# Fitting a nanobody to a DUF3072 protein

The surface this nanobody covers is formed by two helical stretches of a DUF3072 domain-containing protein from Bradyrhizobium. One carries a pair of glutamates and leads into a loop tyrosine. The other offers an arginine, a small hydrophobic patch and an aspartate, just before the chain ends in phenylalanine.

Target sequence: MSMAAVKFGGVTERIQGQMTRAQAARLRSLAEEAYQPNQYARDLTFEEAERRINSLRAEIALADSF

Starting nanobody: QLQLVESGGGLVQAGGSLRLSCTASGRIYIMGWFRQGPGKEREFVASIRWSLGSTYYADSVKGRFTISRDNAKNTLYLQMNSLKSEDTAVYYCAKAENPGLPLRLLSVGSIDVWGKGTRVTVSS

In silico complex, binder last:
């Protein structure tokens, strides 16, 4: 999600992009599938959510190989 | 149960092709196709991991059949090419509710929801 620009003093700060609705749904589903419910959290950044999604996908694929 | 509805079965000449469809409802983790030929036990054909799209096939159909899904339509497909008389069977759409089940271990005993079946007859 694109974030609004700065609200503080003379310093420009970017609001960190939060996990999208699509990422949240995907992450929740993958976390269930991998039996790792703790990997889902509501306040993740876009980048952290993507990293967890990729990690869970890799774990599920590995389990399918055994 | 009315959550799995197959279609696409019929009569086809040996060497021909046929595409089966199965509309599902609810959350999908693993789905597959099974078949039961005349006088035989129901046997595994192919399976798919819904989230990843990865697939697994019985040796007897590998290279001839392709399982796939359309996530937007909650629909499972089986494309059957180079059909043989031994492919004659009632084909069943199947869903396993256990999310942690390895794809290659999908078996009759691991299926929680069965479709009604669609008949495929391959004539020579």
């Amino acid at each position: 999600m694109s974030m609004a620009a700065v609200k503080f003093g003379g310093v420009t700060e970017r609001i960190q992009g939060q996990m999208t609705r699509a990422q949240a749904a995907r992450l929740r589903s993958l976390a269930e599938e991998a039996y790792q419910p703790n990997q889902y959290a509501r306040d993740l950044t876009f980048e952290e959510a993507e990293r967890r999604i990729n990690s869970l996908r890799a774990e599920i694929a590995l389990a399918d190989s055994f | 149960q009315l959550q799995l509805v197959e279609s696409g079965g019929g009569l086809v000449q040996a060497g021909g092709s046929l595409r089966l469809s199965c509309t599902a409802s609810g959350r999908i983790y693993i789905m597959g196709w099974f078949r039961q030929g005349p006088g035989k036990e129901r046997e595994f054909v192919a399976s798919i991991r819904w989230s990843l799209g990865s697939t697994y096939y019985a040796d007897s159909v590998k290279g001839r059949f392709t399982i796939s899904r359309d996530n937007a339509k909650n629909t499972l497909y089986l494309q059957m090419n180079s059909l043989k008389s031994e492919d004659t069977a009632v084909y069943y759409c199947a869903k396993a509710e256990n999310p942690g089940l390895p794809l290659r271990l999908l078996s009759v005993g691991s299926i929680d929801v069965w479709g009604k079946g669609t008949r495929v007859t391959v004539s020579s």

Every structure and binding effect here is computed, not measured. Each step makes one mutation in the parent, meaning the best nanobody so far.

## Around the target's aromatic residues and acidic patch

Step 1. How does predicted affinity change with lysine in place of Gly100? The glycine only grazes the target's Glu33 and Tyr35.

Result: Predicted affinity rises, and this variant becomes the parent. Lys100 rests against target Tyr35, while binder Arg27 gains a hydrogen bond to the backbone of target Ser29. Lysine's long hydrocarbon stem probably gives the ring a surface that glycine cannot.

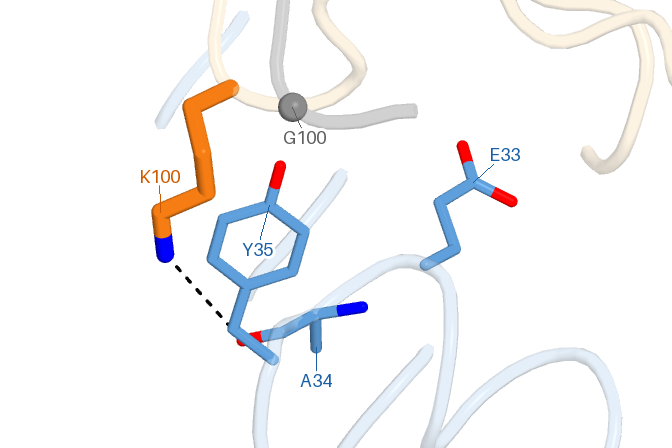
Lysine (orange) in place of Gly100 (gray), with target Glu33, Ala34 and Tyr35 in blue. Throughout, dashed lines are the polar contacts of just the one model drawn; the description keeps to bonds found in a majority of the models.

Step 2. Is binding expected to be better or worse with phenylalanine in place of Leu105? The leucine makes only glancing contact with target Phe66.

Result: Neither; predicted binding is about the same, and the parent stays. The new ring does lie against Phe66, so extra nonpolar contact here seems to add little.

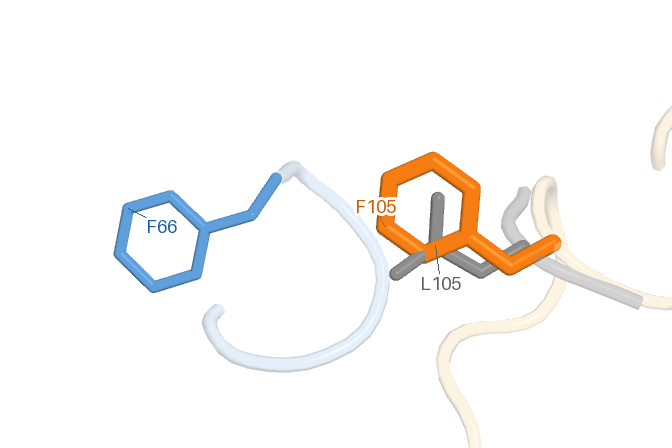
Phenylalanine in place of Leu105, with target Phe66.

Step 3. Would lysine in place of Tyr29 help or hurt the interaction? The tyrosine leans on target Glu33.

Result: It hurts badly in the prediction, and no reliable bound arrangement emerges. A positive charge might seem suited to a glutamate, but the broad ring apparently provides a fit that flexible lysine lacks.

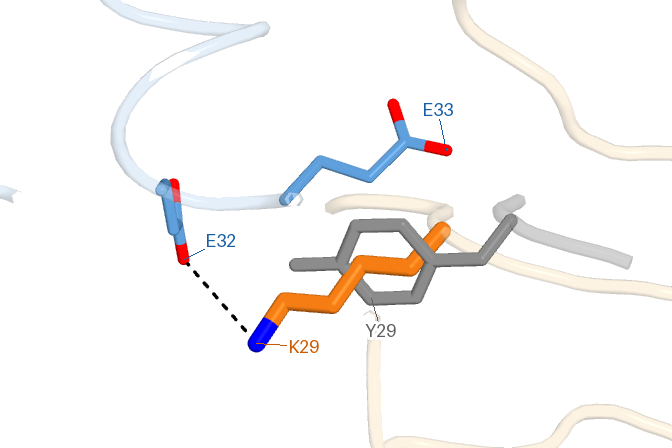
Lysine in place of Tyr29, with target Glu32 and Glu33.

Step 4. What happens to predicted affinity with tyrosine in place of Arg104? In this parent, the arginine sits against target Phe66.

Result: Predicted affinity holds steady, so Arg104 remains. Tyrosine spreads over target Asp64, Ser65 and Phe66, suggesting that a large neutral side chain can serve as well as a positive one.

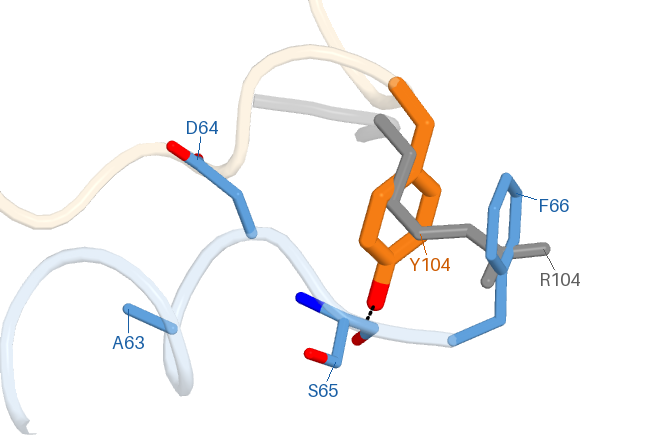
Tyrosine in place of Arg104, with target Ala63, Asp64, Ser65 and Phe66.

Step 5. Should a variant with tyrosine in place of Arg49 bind better or worse? The arginine forms salt bridges with target Glu33 and Asp64 and touches Ile60.

Result: Far worse; predicted binding drops, and the nanobody cannot be placed with confidence. A neutral ring presumably cannot replace a charge that links acidic residues on both helical stretches.

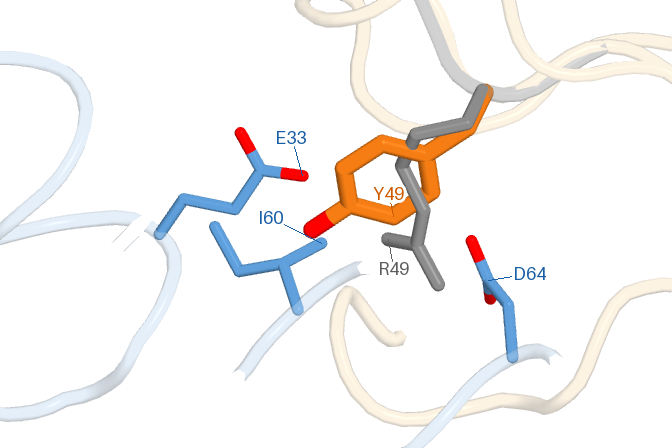
Tyrosine in place of Arg49, overlaid on the parent's pose, with target Glu33, Ile60 and Asp64.

Step 6. Does arginine in place of Leu105 help or hurt? The parent's leucine still just brushes target Phe66.

Result: It helps predicted binding, and Arg105 joins Lys100 in the parent. The arginine lies against Phe66 and hydrogen bonds to its backbone. Since phenylalanine adds contact without benefit, the polar interaction is the likely gain, perhaps aided by the negative charge at the end of the target chain.

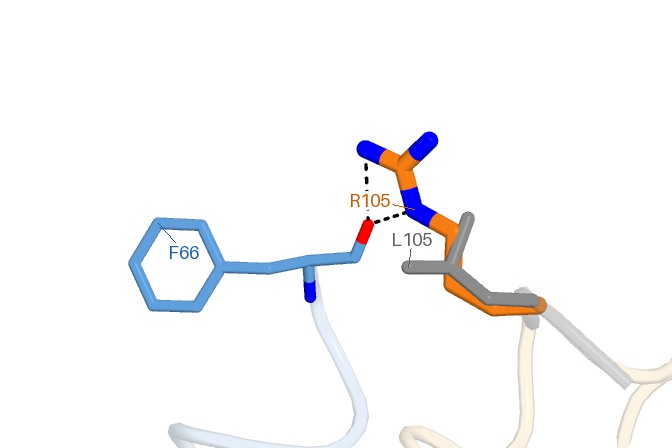
Arginine in place of Leu105, with target Phe66.

## Polar contacts on the helices

Step 7. How does predicted affinity respond to aspartate in place of Ser51? The serine hydrogen bonds to target Glu33.

Result: Predicted affinity falls steeply, leaving no trustworthy model of the complex. Aspartate removes a hydrogen bond donor and brings a negative charge that Glu33 probably repels.

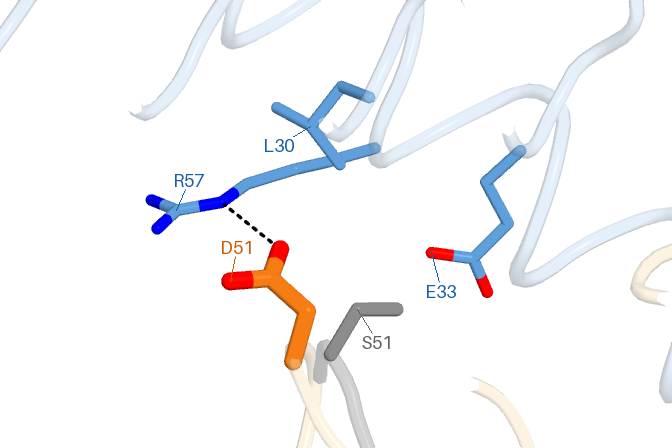
Aspartate in place of Ser51, with target Leu30, Glu33 and Arg57.

Step 8. Is predicted binding better or worse with aspartate in place of Arg104? In the current parent, the arginine touches target Ser65 and hydrogen bonds to its backbone.

Result: Much worse, by prediction. Asp104 finds no lasting contact, and the nanobody shifts. Binder Pro99 leaves target Glu33, and binder Arg105 loses its hydrogen bond to target Phe66. Unlike arginine or tyrosine, aspartate may be too short, and target Asp64 may repel it.

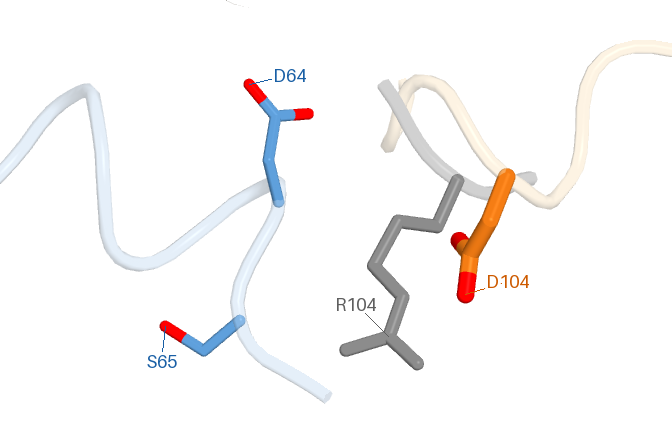
Aspartate in place of Arg104, with target Asp64 and Ser65.

Step 9. Would lysine in place of Arg49 help or hurt? This is the arginine that pairs with target Glu33 and Asp64 while resting on Ile60.

Result: It is predicted to hurt severely, and the binding geometry becomes uncertain. With tyrosine and lysine both falling short, the site seems to need arginine's wide, flat guanidinium group as well as its charge.

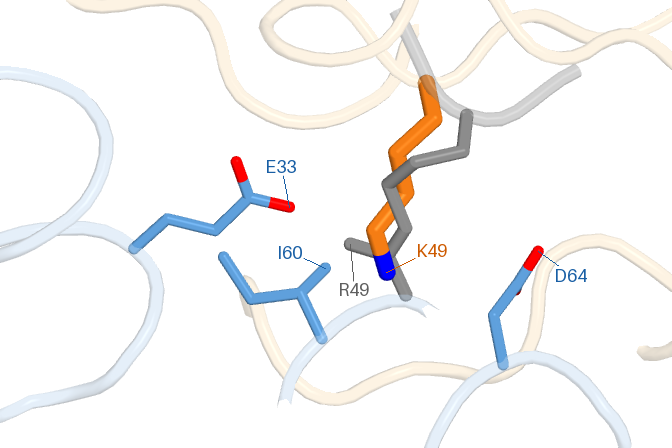
Lysine in place of Arg49, with target Glu33, Ile60 and Asp64.

## From the hydrophobic patch to the chain end

Step 10. What does valine in place of Leu52 do to predicted affinity? The leucine nestles against target Arg57, Ile60 and Ala61.

Result: Predicted affinity falls sharply, although valine touches the same residues. Binder Arg49 and Ser54 gain contacts with target Asp64, and binder Ser51 gains a backbone hydrogen bond with target Arg57. Meanwhile, binder Leu103 loses its backbone hydrogen bond to Asp64, and binder Pro99 and Arg104 lose their packing against target Glu33 and Ser65, respectively. The shorter side chain may draw its own loop inward at another loop's expense.

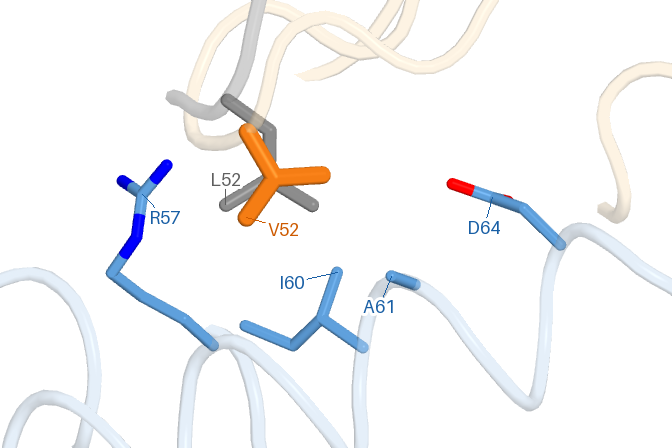
Valine in place of Leu52, with target Arg57, Ile60, Ala61 and Asp64.

Step 11. Would a nanobody with proline in place of Arg105 bind better or worse? The arginine holds target Phe66 through close contact and a hydrogen bond to its backbone.

Result: Worse; computed binding drops a long way. Proline keeps no stable hold on the target. Leucine makes little contact here either, so proline's rigid backbone may carry an added cost.

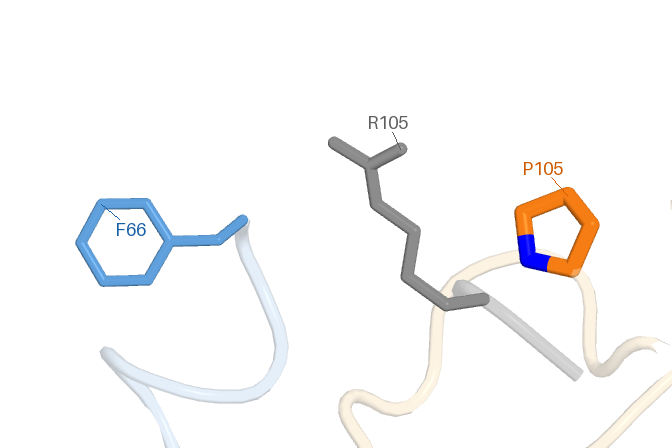
Proline in place of Arg105, with target Phe66.

Step 12. Does tyrosine in place of Leu103 help or hurt? The leucine touches target Asp64 and makes a backbone hydrogen bond with it.

Result: Neither, really, in the prediction, and the parent is unchanged. Tyrosine keeps the contact but loses that bond. New hydrogen bonds involving backbone atoms may compensate, linking binder Ser51, Lys100 and Arg104 to target Arg57, Ala34 and Asp64, respectively.

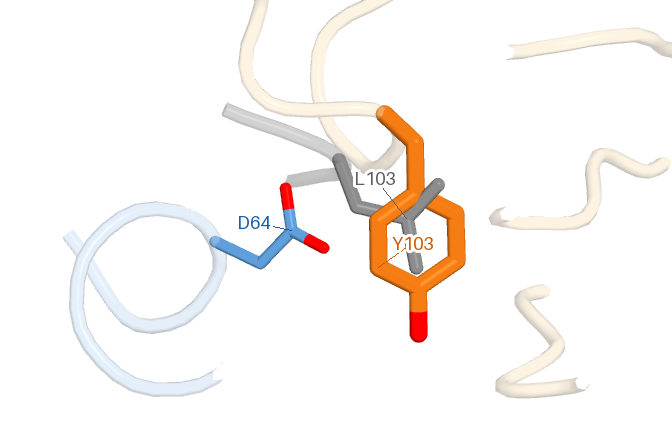
Tyrosine in place of Leu103, with target Asp64.

## Beside the glutamate pair

Step 13. How does predicted affinity change with lysine in place of Ser51? The serine's hydrogen bond partner is target Glu33.

Result: Predicted affinity falls heavily, with no dependable placement of the nanobody. Both charges now fare poorly here, which suggests that the space suits a small, neutral hydroxyl.

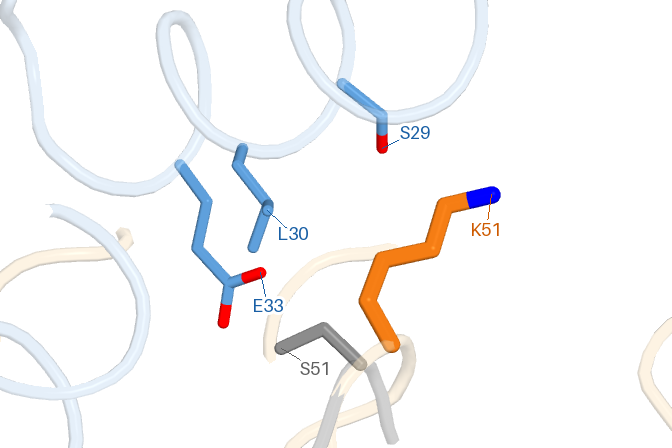
Lysine in place of Ser51, with target Ser29, Leu30 and Glu33.

Step 14. Is predicted binding better or worse with glycine in place of Arg27? The arginine forms a salt bridge with target Glu32 and hydrogen bonds to the side chain and backbone of target Ser29.

Result: Worse; predicted binding drops. Glycine has no persistent contact with the target, and losing those polar links is the likely cause.

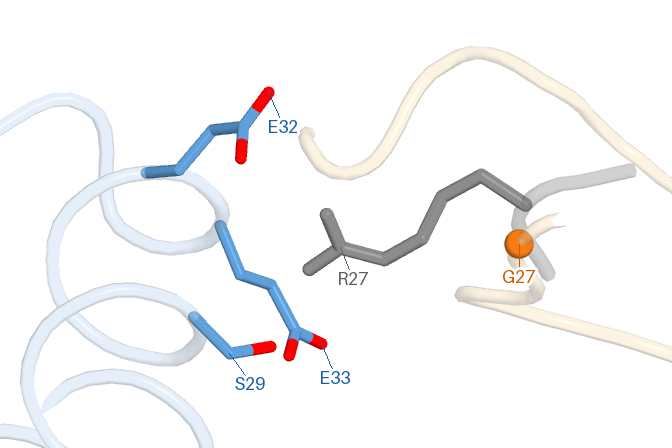
Glycine in place of Arg27, with target Ser29, Glu32 and Glu33.

## Nonpolar contacts across the interface

Step 15. Would alanine in place of Pro102 help or hurt? The proline sits against target Asp64 and Phe66.

Result: It hurts modelled binding greatly. Alanine still reaches Asp64 but loses Phe66, although binder Arg104 gains a hydrogen bond to that residue's backbone. The proline ring probably both supplies contact and shapes the loop.

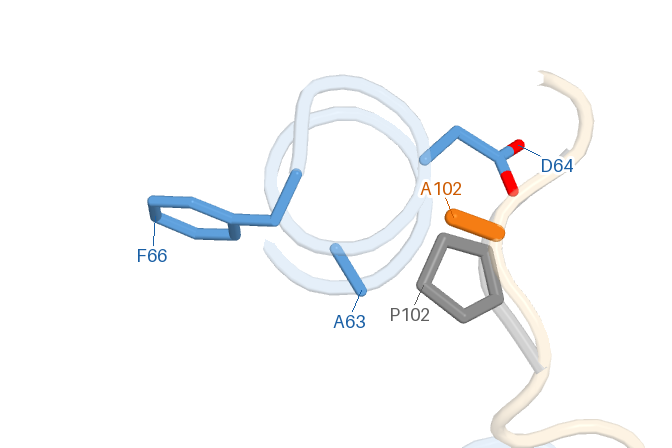
Alanine in place of Pro102, with target Ala63, Asp64 and Phe66.

Step 16. Where does predicted affinity go with isoleucine in place of Leu52? The leucine covers target Arg57, Ile60 and Ala61.

Result: Predicted affinity falls, though less than with valine. Isoleucine meets the same residues, and binder Arg104 gains a hydrogen bond to the backbone of target Phe66, but binder Pro99 again parts from target Glu33. Isoleucine and valine both branch next to the backbone, a shape that may fit poorly here.

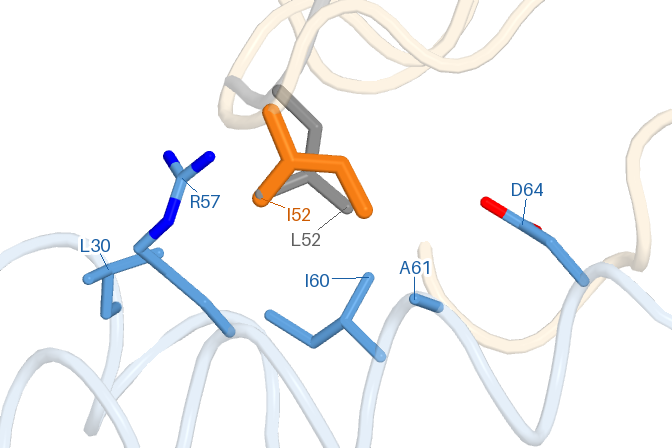
Isoleucine in place of Leu52, with target residues including Arg57, Ile60 and Ala61.

Step 17. Is the variant with tyrosine in place of Pro99 expected to bind better or worse than the parent? The proline rests on target Glu33 and Tyr35.

Result: Far worse, as predicted binding drops steeply. The new ring touches Glu33 but not Tyr35, and binder Arg27 loses its hydrogen bond to the backbone of target Ser29. A bulky residue with a freer backbone may disturb the loop's fit.

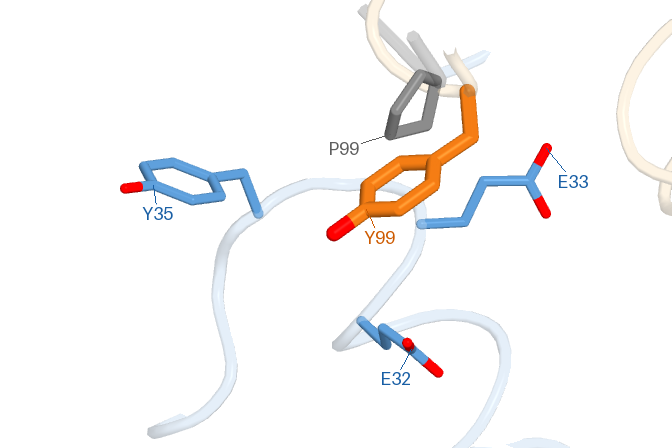
Tyrosine in place of Pro99, with target Glu32, Glu33 and Tyr35.

## The whole interface

The best design is the step 6 variant, with lysine in place of Gly100 and arginine in place of Leu105. It is predicted to bind far better than the starting nanobody, with moderate confidence in the modelled interface.

Final nanobody: QLQLVESGGGLVQAGGSLRLSCTASGRIYIMGWFRQGPGKEREFVASIRWSLGSTYYADSVKGRFTISRDNAKNTLYLQMNSLKSEDTAVYYCAKAENPKLPLRRLSVGSIDVWGKGTRVTVSS

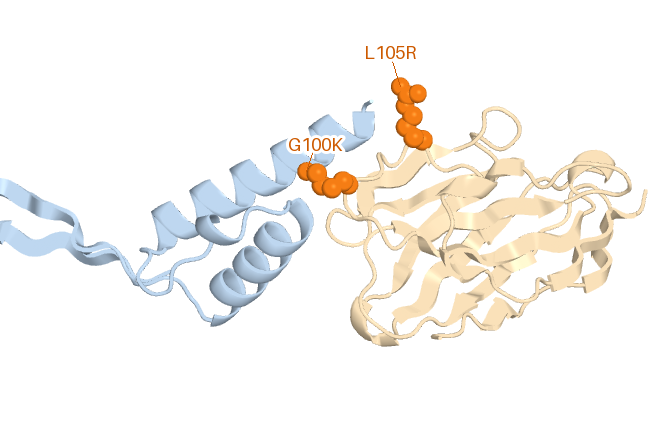
The final complex, with the target pale blue, the nanobody pale orange and its changed side chains, Lys100 and Arg105, as orange spheres.

The predictions favor a binder that meets this acidic surface with well-placed arginines: Arg49 between target Glu33 and Asp64, Arg27 at target Ser29 and Glu32, and Arg105 at target Phe66. Around target Glu33, they favor the binder's aromatic Tyr29 and small, hydrogen-bonding Ser51. Close fit comes from the binder's Leu52 on the hydrophobic patch, its compact Pro99 and Pro102, and its long Lys100 against target Tyr35. Binder positions 103 and 104 each accept tyrosine without predicted gain.

On the binder, the predictions argue against aspartate at 51 or 104, valine or isoleucine at 52, proline at 105, and giving up the prolines at 99 and 102. They also disfavor lysine at 29, 49 and 51, so even on this acidic surface, positive charge appears to help only where the side chain's shape fits.